Researcher: The target is a cold-shock protein from Streptomycetaceae: MSYDNKAEGQVKWFNSEKGFGFIAQDSEPDKPLPDVFVHYSAIIVEPGKYRELVDGQRVRFLITRGQKGLQAEEVEPLSKPVQGAHHRH

The starting nanobody, numbered sequentially along its chain, is: EVQLVESGGGLVQPGGSLRLSCAASGRTSSIKIMAWFRQAPGQEREFVAGIRWSDGSTLYADSVRGRFTNSRDNSKNTLYLQMNSLRAEDTAVYYCAATKYDFPLSFNSVEPYEYWGQGTLVTVSS

Structure prediction before any mutation:
């Protein structure tokens, strides 16, 4: 039920130091959709994992509409672009 | 580092006009978006107008659309706000803001804006 109402897209950019970025929504060619703001606190992570995203990462999320614009909630990473602890900065 | 310096504020009668300027200096080549915000006493900073630096596309808050015009001079890294038909409710400190991040101009929150000027006071009073 909840998956039927969620959007999907790719992270356009995410600044790990500042903890926010924007997601480009998947859209039909004739119906472009606006980018959606994501704050790190909205990212769903497994215990022990960092609350961060990387450019191009696929995500599933809810959209909240407020006066300041669209914001992502319950952001679920759908791909894992980095491998374990060995692939840290 | 980017520095922003606003100028052009002052006292004007209702129906009058002012032109604000915001000169950007420093590492300005990274700027993607510039915007004007304003803050009246006791209020939060309110989006007024934004411009995408690459193509000059602009968006205005509903409260100023048709009265204010955003424009730029790329050769001087300067953003202008032409304010016409001024009203008492336009009284505020006007701030110039800039960022290296690209995002929809309709996202009119302060969070993505990295650099801010010190502000210039506009008073509209009889």
């Amino acid at each position: 039920m909840s998956y039927d109402n969620k959007a999907e897209g790719q992270v356009k950019w995410f600044n790990s130091e500042k903890g926010f970025g924007f997601i480009a929504q998947d859209s039909e060619p004739d119906k472009p959709l606006p980018d959606v703001f994501v704050h790190y606190s909205a990212i769903i992570v497994e215990p022990g994992k960092y609350r961060e995203l990387v450019d191009g990462q696929r995500v599933r999320f809810l959209i909240t509409r407020g006066q300041k614009g669209l914001q992502a909630e319950e952001v679920e990473p759908l791909s894992k672009p980095v491998q374990g602890a060995h692939h840290r900065h | 580092e980017v520095q922003l310096v606003e100028s052009g504020g002052g006292l004007v009668q209702p129906g009058g006009s002012l032109r604000l300027s915001c000169a950007a200096s420093g590492r300005t080549s990274s700027i993607k978006i510039m915007a004007w915000f304003r803050q009246a006493p006791g209020q939060e900073r309110e989006f007024v107008a934004g411009i995408r630096w690459s193509d000059g596309s602009t968006l205005y808050a509903d409260s100023v659309r048709g009265r204010f015009t955003n424009s730029r001079d790329n050769s001087k890294n300067t953003l202008y706000l032409q304010m016409n038909s001024l009203r008492a409710e336009d009284t505020a400190v006007y701030y110039c803001a800039a960022t290296k991040y690209d995002f929809p101009l309709s996202f009119n929150s302060v969070e993505p804006y990295e650099y801010w000027g010190q502000g210039t006071l506009v008073t509209v009073s009889s």

Modeller: All structures and binding effects here are computed, and none is measured.

Researcher: What would you anticipate from S109F, in the binder's CDR3 loop?

Modeller: Essentially no change in predicted binding. Serine and phenylalanine both rest against target Lys68. Binder Asn108 also gains contact with that lysine, but the starting design remains the current lead.

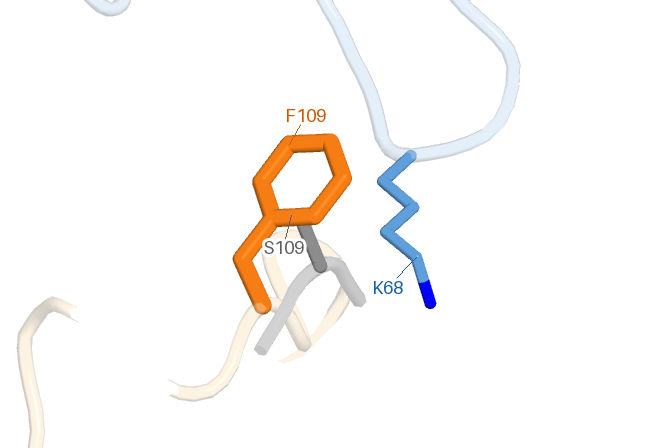
S109F beside target Lys68, with the old side chain gray, the new one orange and target residues blue. In every panel, a dashed line is a polar contact in that particular model; some don't hold up in repeat predictions, and the text doesn't count them.

Researcher: Would you keep F107Y or drop it?

Modeller: Either way; modelled binding hardly shifts, so the current lead stands. Both rings lie against target Phe22, Phe37, Lys68 and Gly69, and the added hydroxyl shows no new bond.

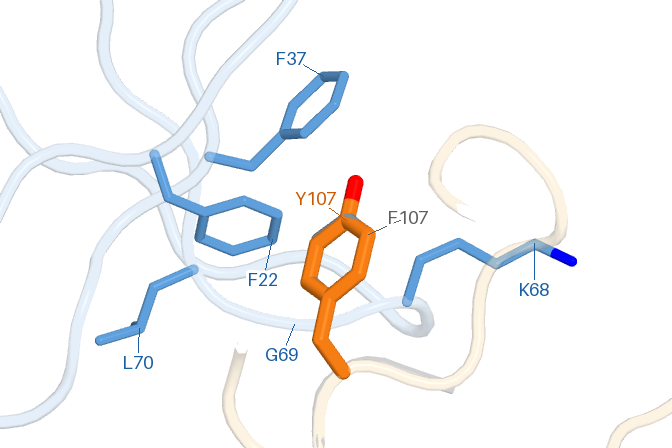
F107Y with target Phe22, Phe37, Lys68 and Gly69.

Researcher: Tell me if Y101L compromises binding.

Modeller: Yes, predicted binding suffers. Binder Tyr101 leans on target Trp13 and hydrogen-bonds to Asn15. Leucine has neither ring nor hydroxyl, a plausible cause, though its placement is uncertain.

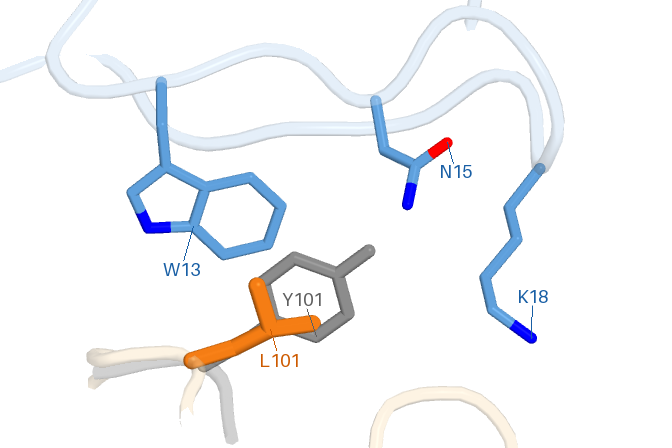
Y101L with target Trp13, Asn15 and Lys18.

Researcher: True or false: F103I weakens the binder.

Modeller: True, it is predicted to weaken. Binder Phe103 meets target Phe22, whereas isoleucine cannot be placed reliably. A branched side chain may substitute poorly for ring-to-ring contact.

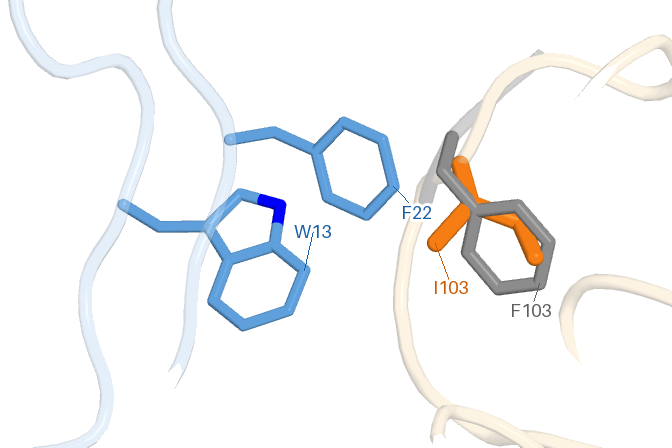
F103I with target Trp13 and Phe22.

Researcher: What do you expect from E114S, further along CDR3?

Modeller: A predicted decline. Binder Glu114 only grazes target Lys18, and serine's position is unclear. Lost charge attraction may matter, but so faint a contact explains little.

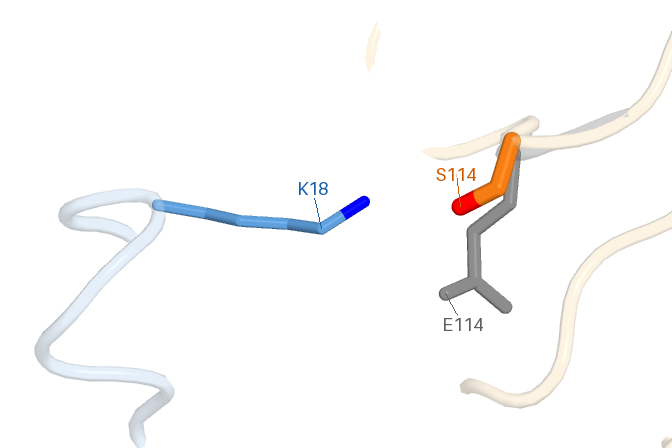
E114S laid onto the earlier design's pose, near target Lys18.

Researcher: Keep or drop P104T?

Modeller: Keep it; predicted binding improves greatly, making this the current lead. Proline touches target Phe22 and Asp35. Threonine leaves Phe22 but stays against Asp35, hydrogen-bonding to it through both its backbone and its side chain. Proline lacks the backbone NH and hydroxyl that threonine offers.

Binder Ser106 also gains hydrogen bonds to the backbone of target Asp35 and Leu70. This network seems to outweigh two costs at target Lys12: binder Asp102 loses its salt bridge, and the positive Arg52 of CDR2 comes close.

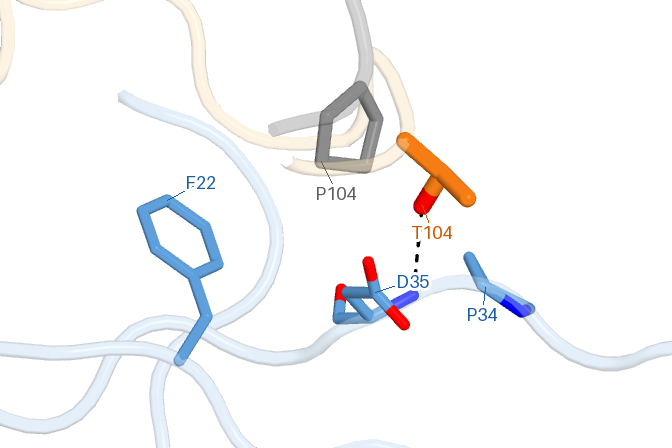
P104T with target Phe22, Pro34 and Asp35.

Researcher: Does S109F compromise binding with Thr104 in the binder?

Modeller: Yes, now it is predicted to. The ring reaches beyond target Lys68 to Phe37 and Gly69, and binder Pro112 meets target Phe20. However, binder Ser106 loses its hydrogen bonds and its contact with target Leu70, apparently a poor trade.

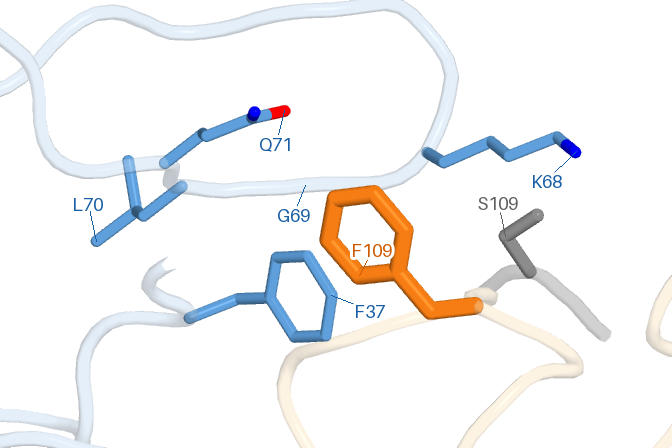
S109F with target Phe37, Lys68 and Gly69.

Researcher: True or false: L105G weakens binding.

Modeller: True, by prediction. Binder Leu105 has no consistent target contact, and glycine merely brushes target Pro34. Binder Thr104 trades packing for a backbone bond with target Asp35, while binder Ser106 loses its hydrogen bonds. Glycine's flexibility may unsettle the loop.

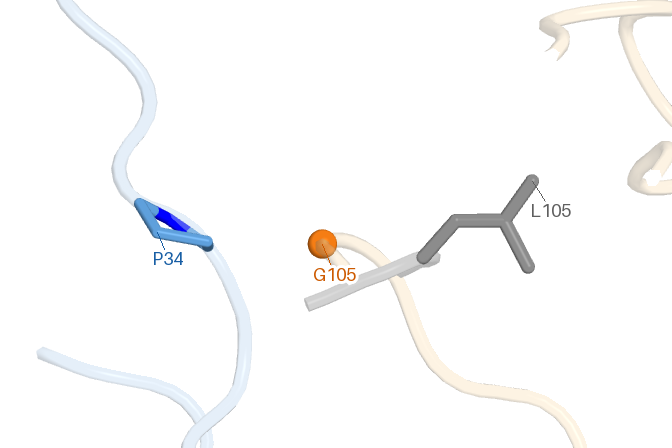
L105G with target Pro34.

Researcher: What would you anticipate from F103W?

Modeller: A large predicted decline. In the current lead, Phe103 fits against target Phe22 and Asp35. Tryptophan may be too bulky there, though it has no dependable modelled position to confirm that.

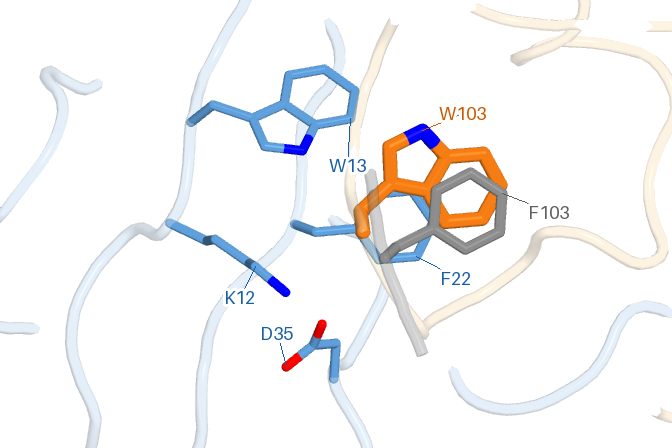
F103W laid onto the earlier design's pose, with target Lys12, Trp13, Phe22 and Asp35.

Researcher: Would you keep F107Y on this background?

Modeller: Keep it; computed binding improves, and the current lead now carries P104T and F107Y. Tyrosine retains target Phe22, Phe37 and Lys68 but leaves Gln71, and binder Asp102 regains its salt bridge to target Lys12. The hydroxyl shows no bond of its own, so the benefit may be indirect. Since this swap is neutral in the starting design, its value evidently depends on position 104.

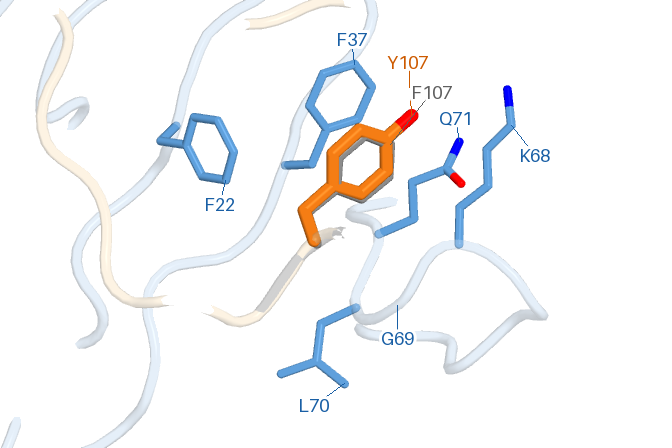
F107Y with target Phe22, Phe37, Lys68 and Gln71.

Researcher: Tell me if T104Y compromises binding.

Modeller: Yes, severely in the prediction. Tyrosine rests on target Pro34 and gives up threonine's bonds to Asp35, and binder Asp102 loses its salt bridge. The long ring probably cannot put its hydroxyl where threonine does.

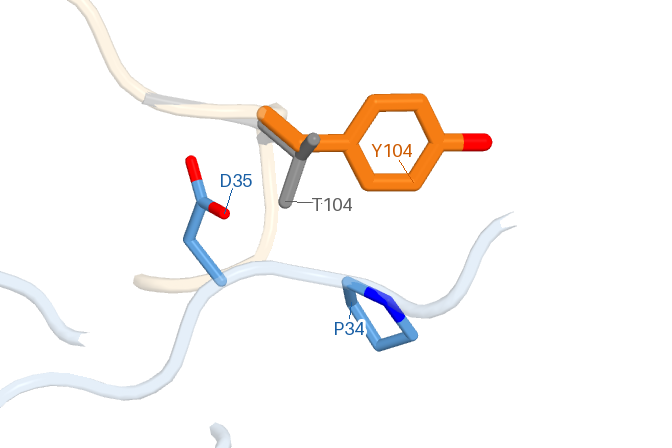
T104Y with target Pro34 and Asp35.

Researcher: True or false: F103H makes a weaker binder.

Modeller: True, as modelled. Histidine keeps target Phe22 and adds Asp35, while binder Tyr107 gains target Gly69, so the contacts don't explain the decline. A smaller, more polar ring may suit Phe22 less well.

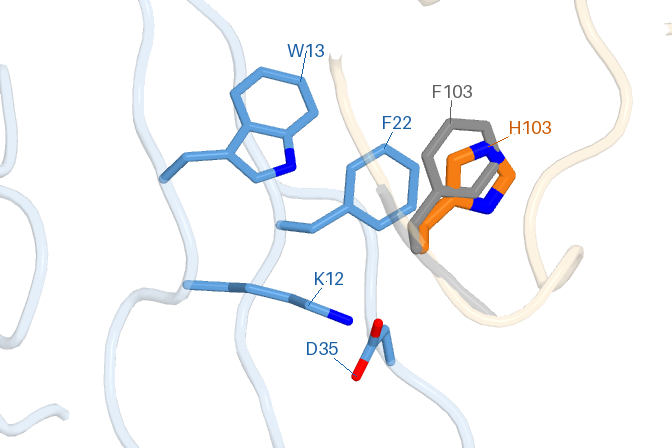
F103H with target Lys12, Trp13, Phe22 and Asp35.

Researcher: What do you expect from N108Q?

Modeller: Essentially no predicted change, so Asn108 stays. Glutamine loses the packing against target Lys68 but keeps the backbone-to-backbone hydrogen bond, which needs no particular side chain. Binder Asp102's salt bridge disappears at no evident cost.

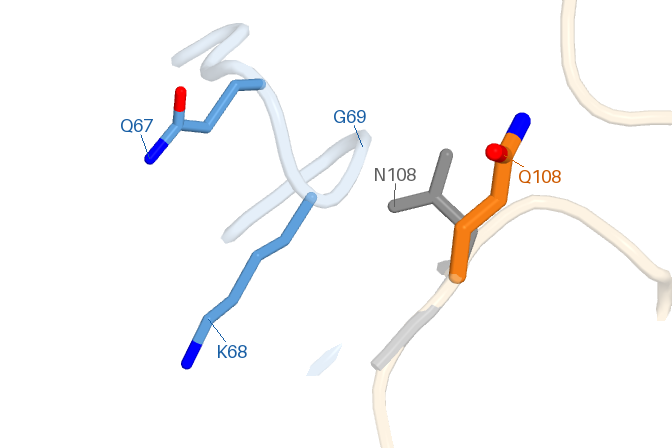
N108Q with target Gln67, Lys68 and Gly69.

Researcher: Keep or drop D102Q?

Modeller: Drop it; predicted binding suffers badly. Neutral glutamine keeps the backbone bond to target Trp13 but loses the salt bridge to Lys12. Binder Ser106 also loses its hydrogen bonds, although binder Thr104 gains one to target Asp35 and binder Arg52 no longer sits near Lys12. Other variants shed that bridge harmlessly, so the wider loop disturbance may matter more.

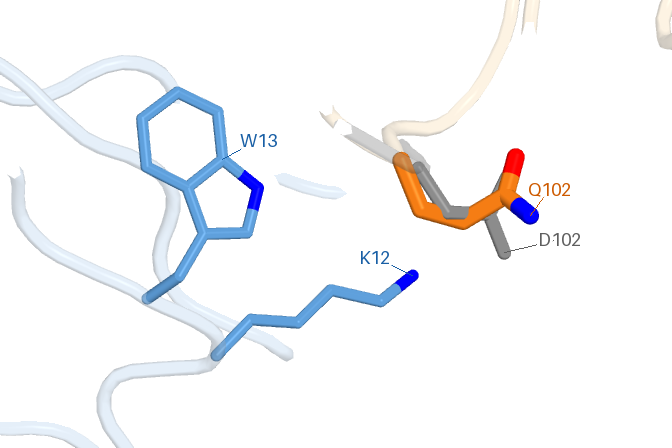
D102Q with target Lys12 and Trp13.

Researcher: Does S109D compromise binding?

Modeller: No, modelled binding is about the same, and Ser109 stays. Aspartate still touches target Lys68 and adds a salt bridge to it, while binder Asp102 loses its own to target Lys12. The changes may cancel.

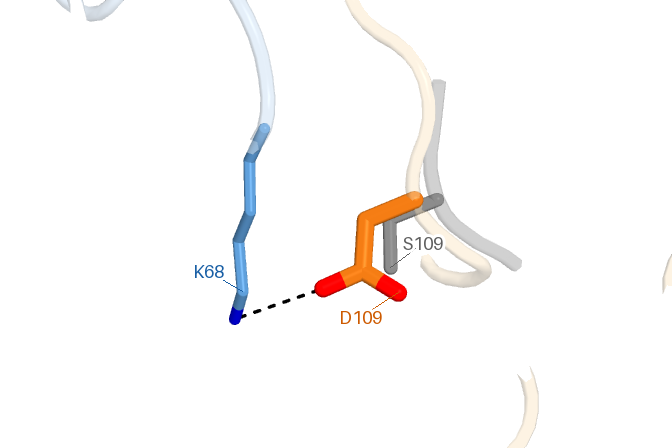
S109D with target Lys68.

Researcher: True or false: S106F weakens binding.

Modeller: True, and the predicted loss is large. Phenylalanine keeps the backbone bond with target Leu70, but packs against Pro34 instead of Leu70 and loses serine's bond to the Asp35 backbone. This spot appears to need a small hydroxyl side chain.

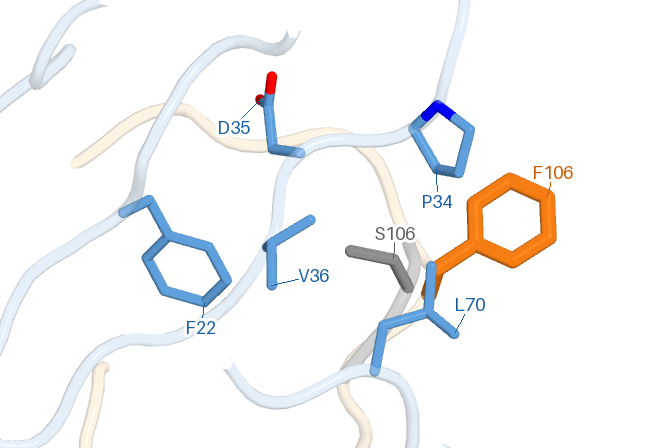
S106F with target Pro34, Asp35 and Leu70.

Researcher: What would you anticipate from T104D?

Modeller: A steep predicted decline. Aspartate touches target Pro34 and Asp35 and keeps its backbone bond to Asp35, but threonine's side-chain bond goes, as do binder Ser106's hydrogen bonds. Binder Arg52 parts from target Lys12, without rescuing the design. A carboxylate cannot donate a hydrogen bond and may repel Asp35.

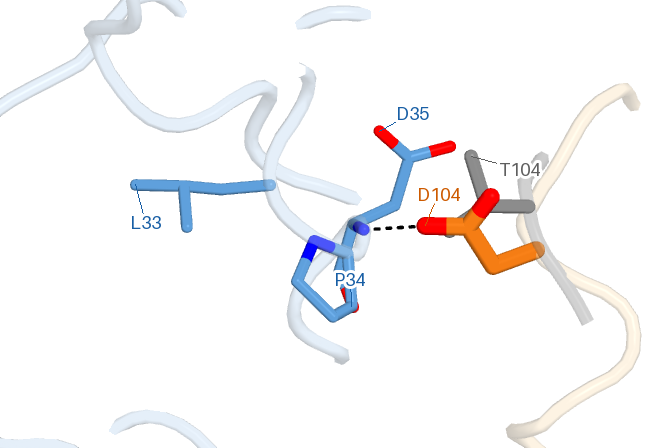
T104D with target Leu33, Pro34 and Asp35.

Researcher: Would you keep or drop T104A?

Modeller: Drop it; computed binding falls sharply. Alanine cannot be positioned with confidence, and it has no hydroxyl for the backbone of target Asp35. That suggests threonine contributes more than the removal of proline.

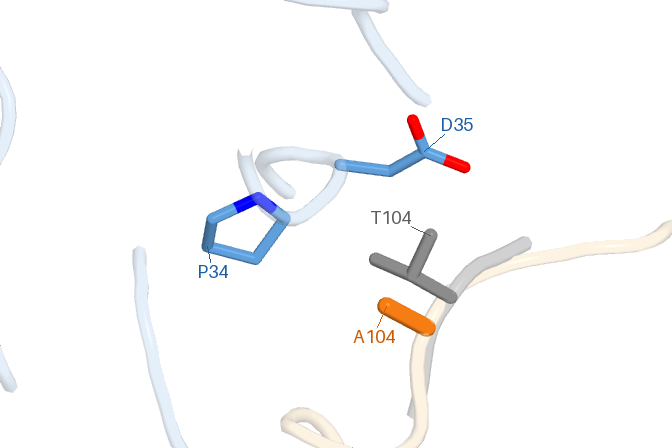
T104A with target Pro34 and Asp35.

Researcher: Which design is best overall?

Modeller: The one carrying P104T and F107Y. It is predicted to bind far better than the start, with moderate confidence in its interface: EVQLVESGGGLVQPGGSLRLSCAASGRTSSIKIMAWFRQAPGQEREFVAGIRWSDGSTLYADSVRGRFTNSRDNSKNTLYLQMNSLRAEDTAVYYCAATKYDFTLSYNSVEPYEYWGQGTLVTVSS

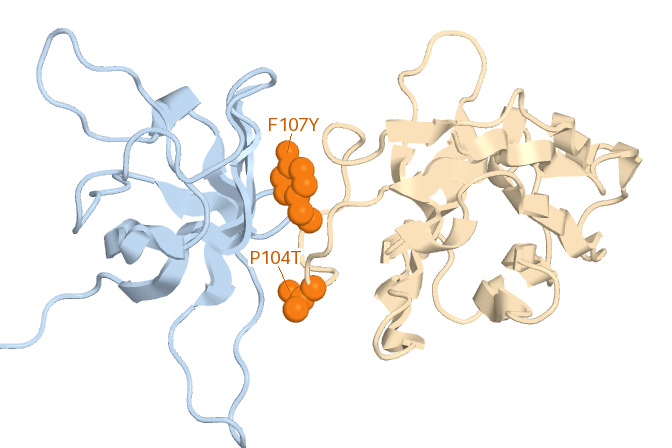
The final complex, with the target pale blue, the binder pale orange and the side chains that differ from the start as orange spheres.

Researcher: What does this target want from a binder?

Modeller: The predictions favor a CDR3 that covers the target's aromatic strands with rings: Tyr101 on target Trp13, Phe103 on target Phe22, and Tyr107 on target Phe22 and Phe37. They also favor small hydroxyl residues, Thr104 and Ser106, bonding to the backbone of target Asp35, plus the acids Asp102 and, less clearly explained, Glu114. Binder positions 108 and 109, beside target Lys68, tolerate the polar swaps tried.

They disfavor replacing the rings at 101 and 103, glycine at 105, alanine or aspartate at 104, and bulk at 104 or 106. Extra packing, as from Phe109, is not expected to pay when it costs Ser106 its hydrogen bonds.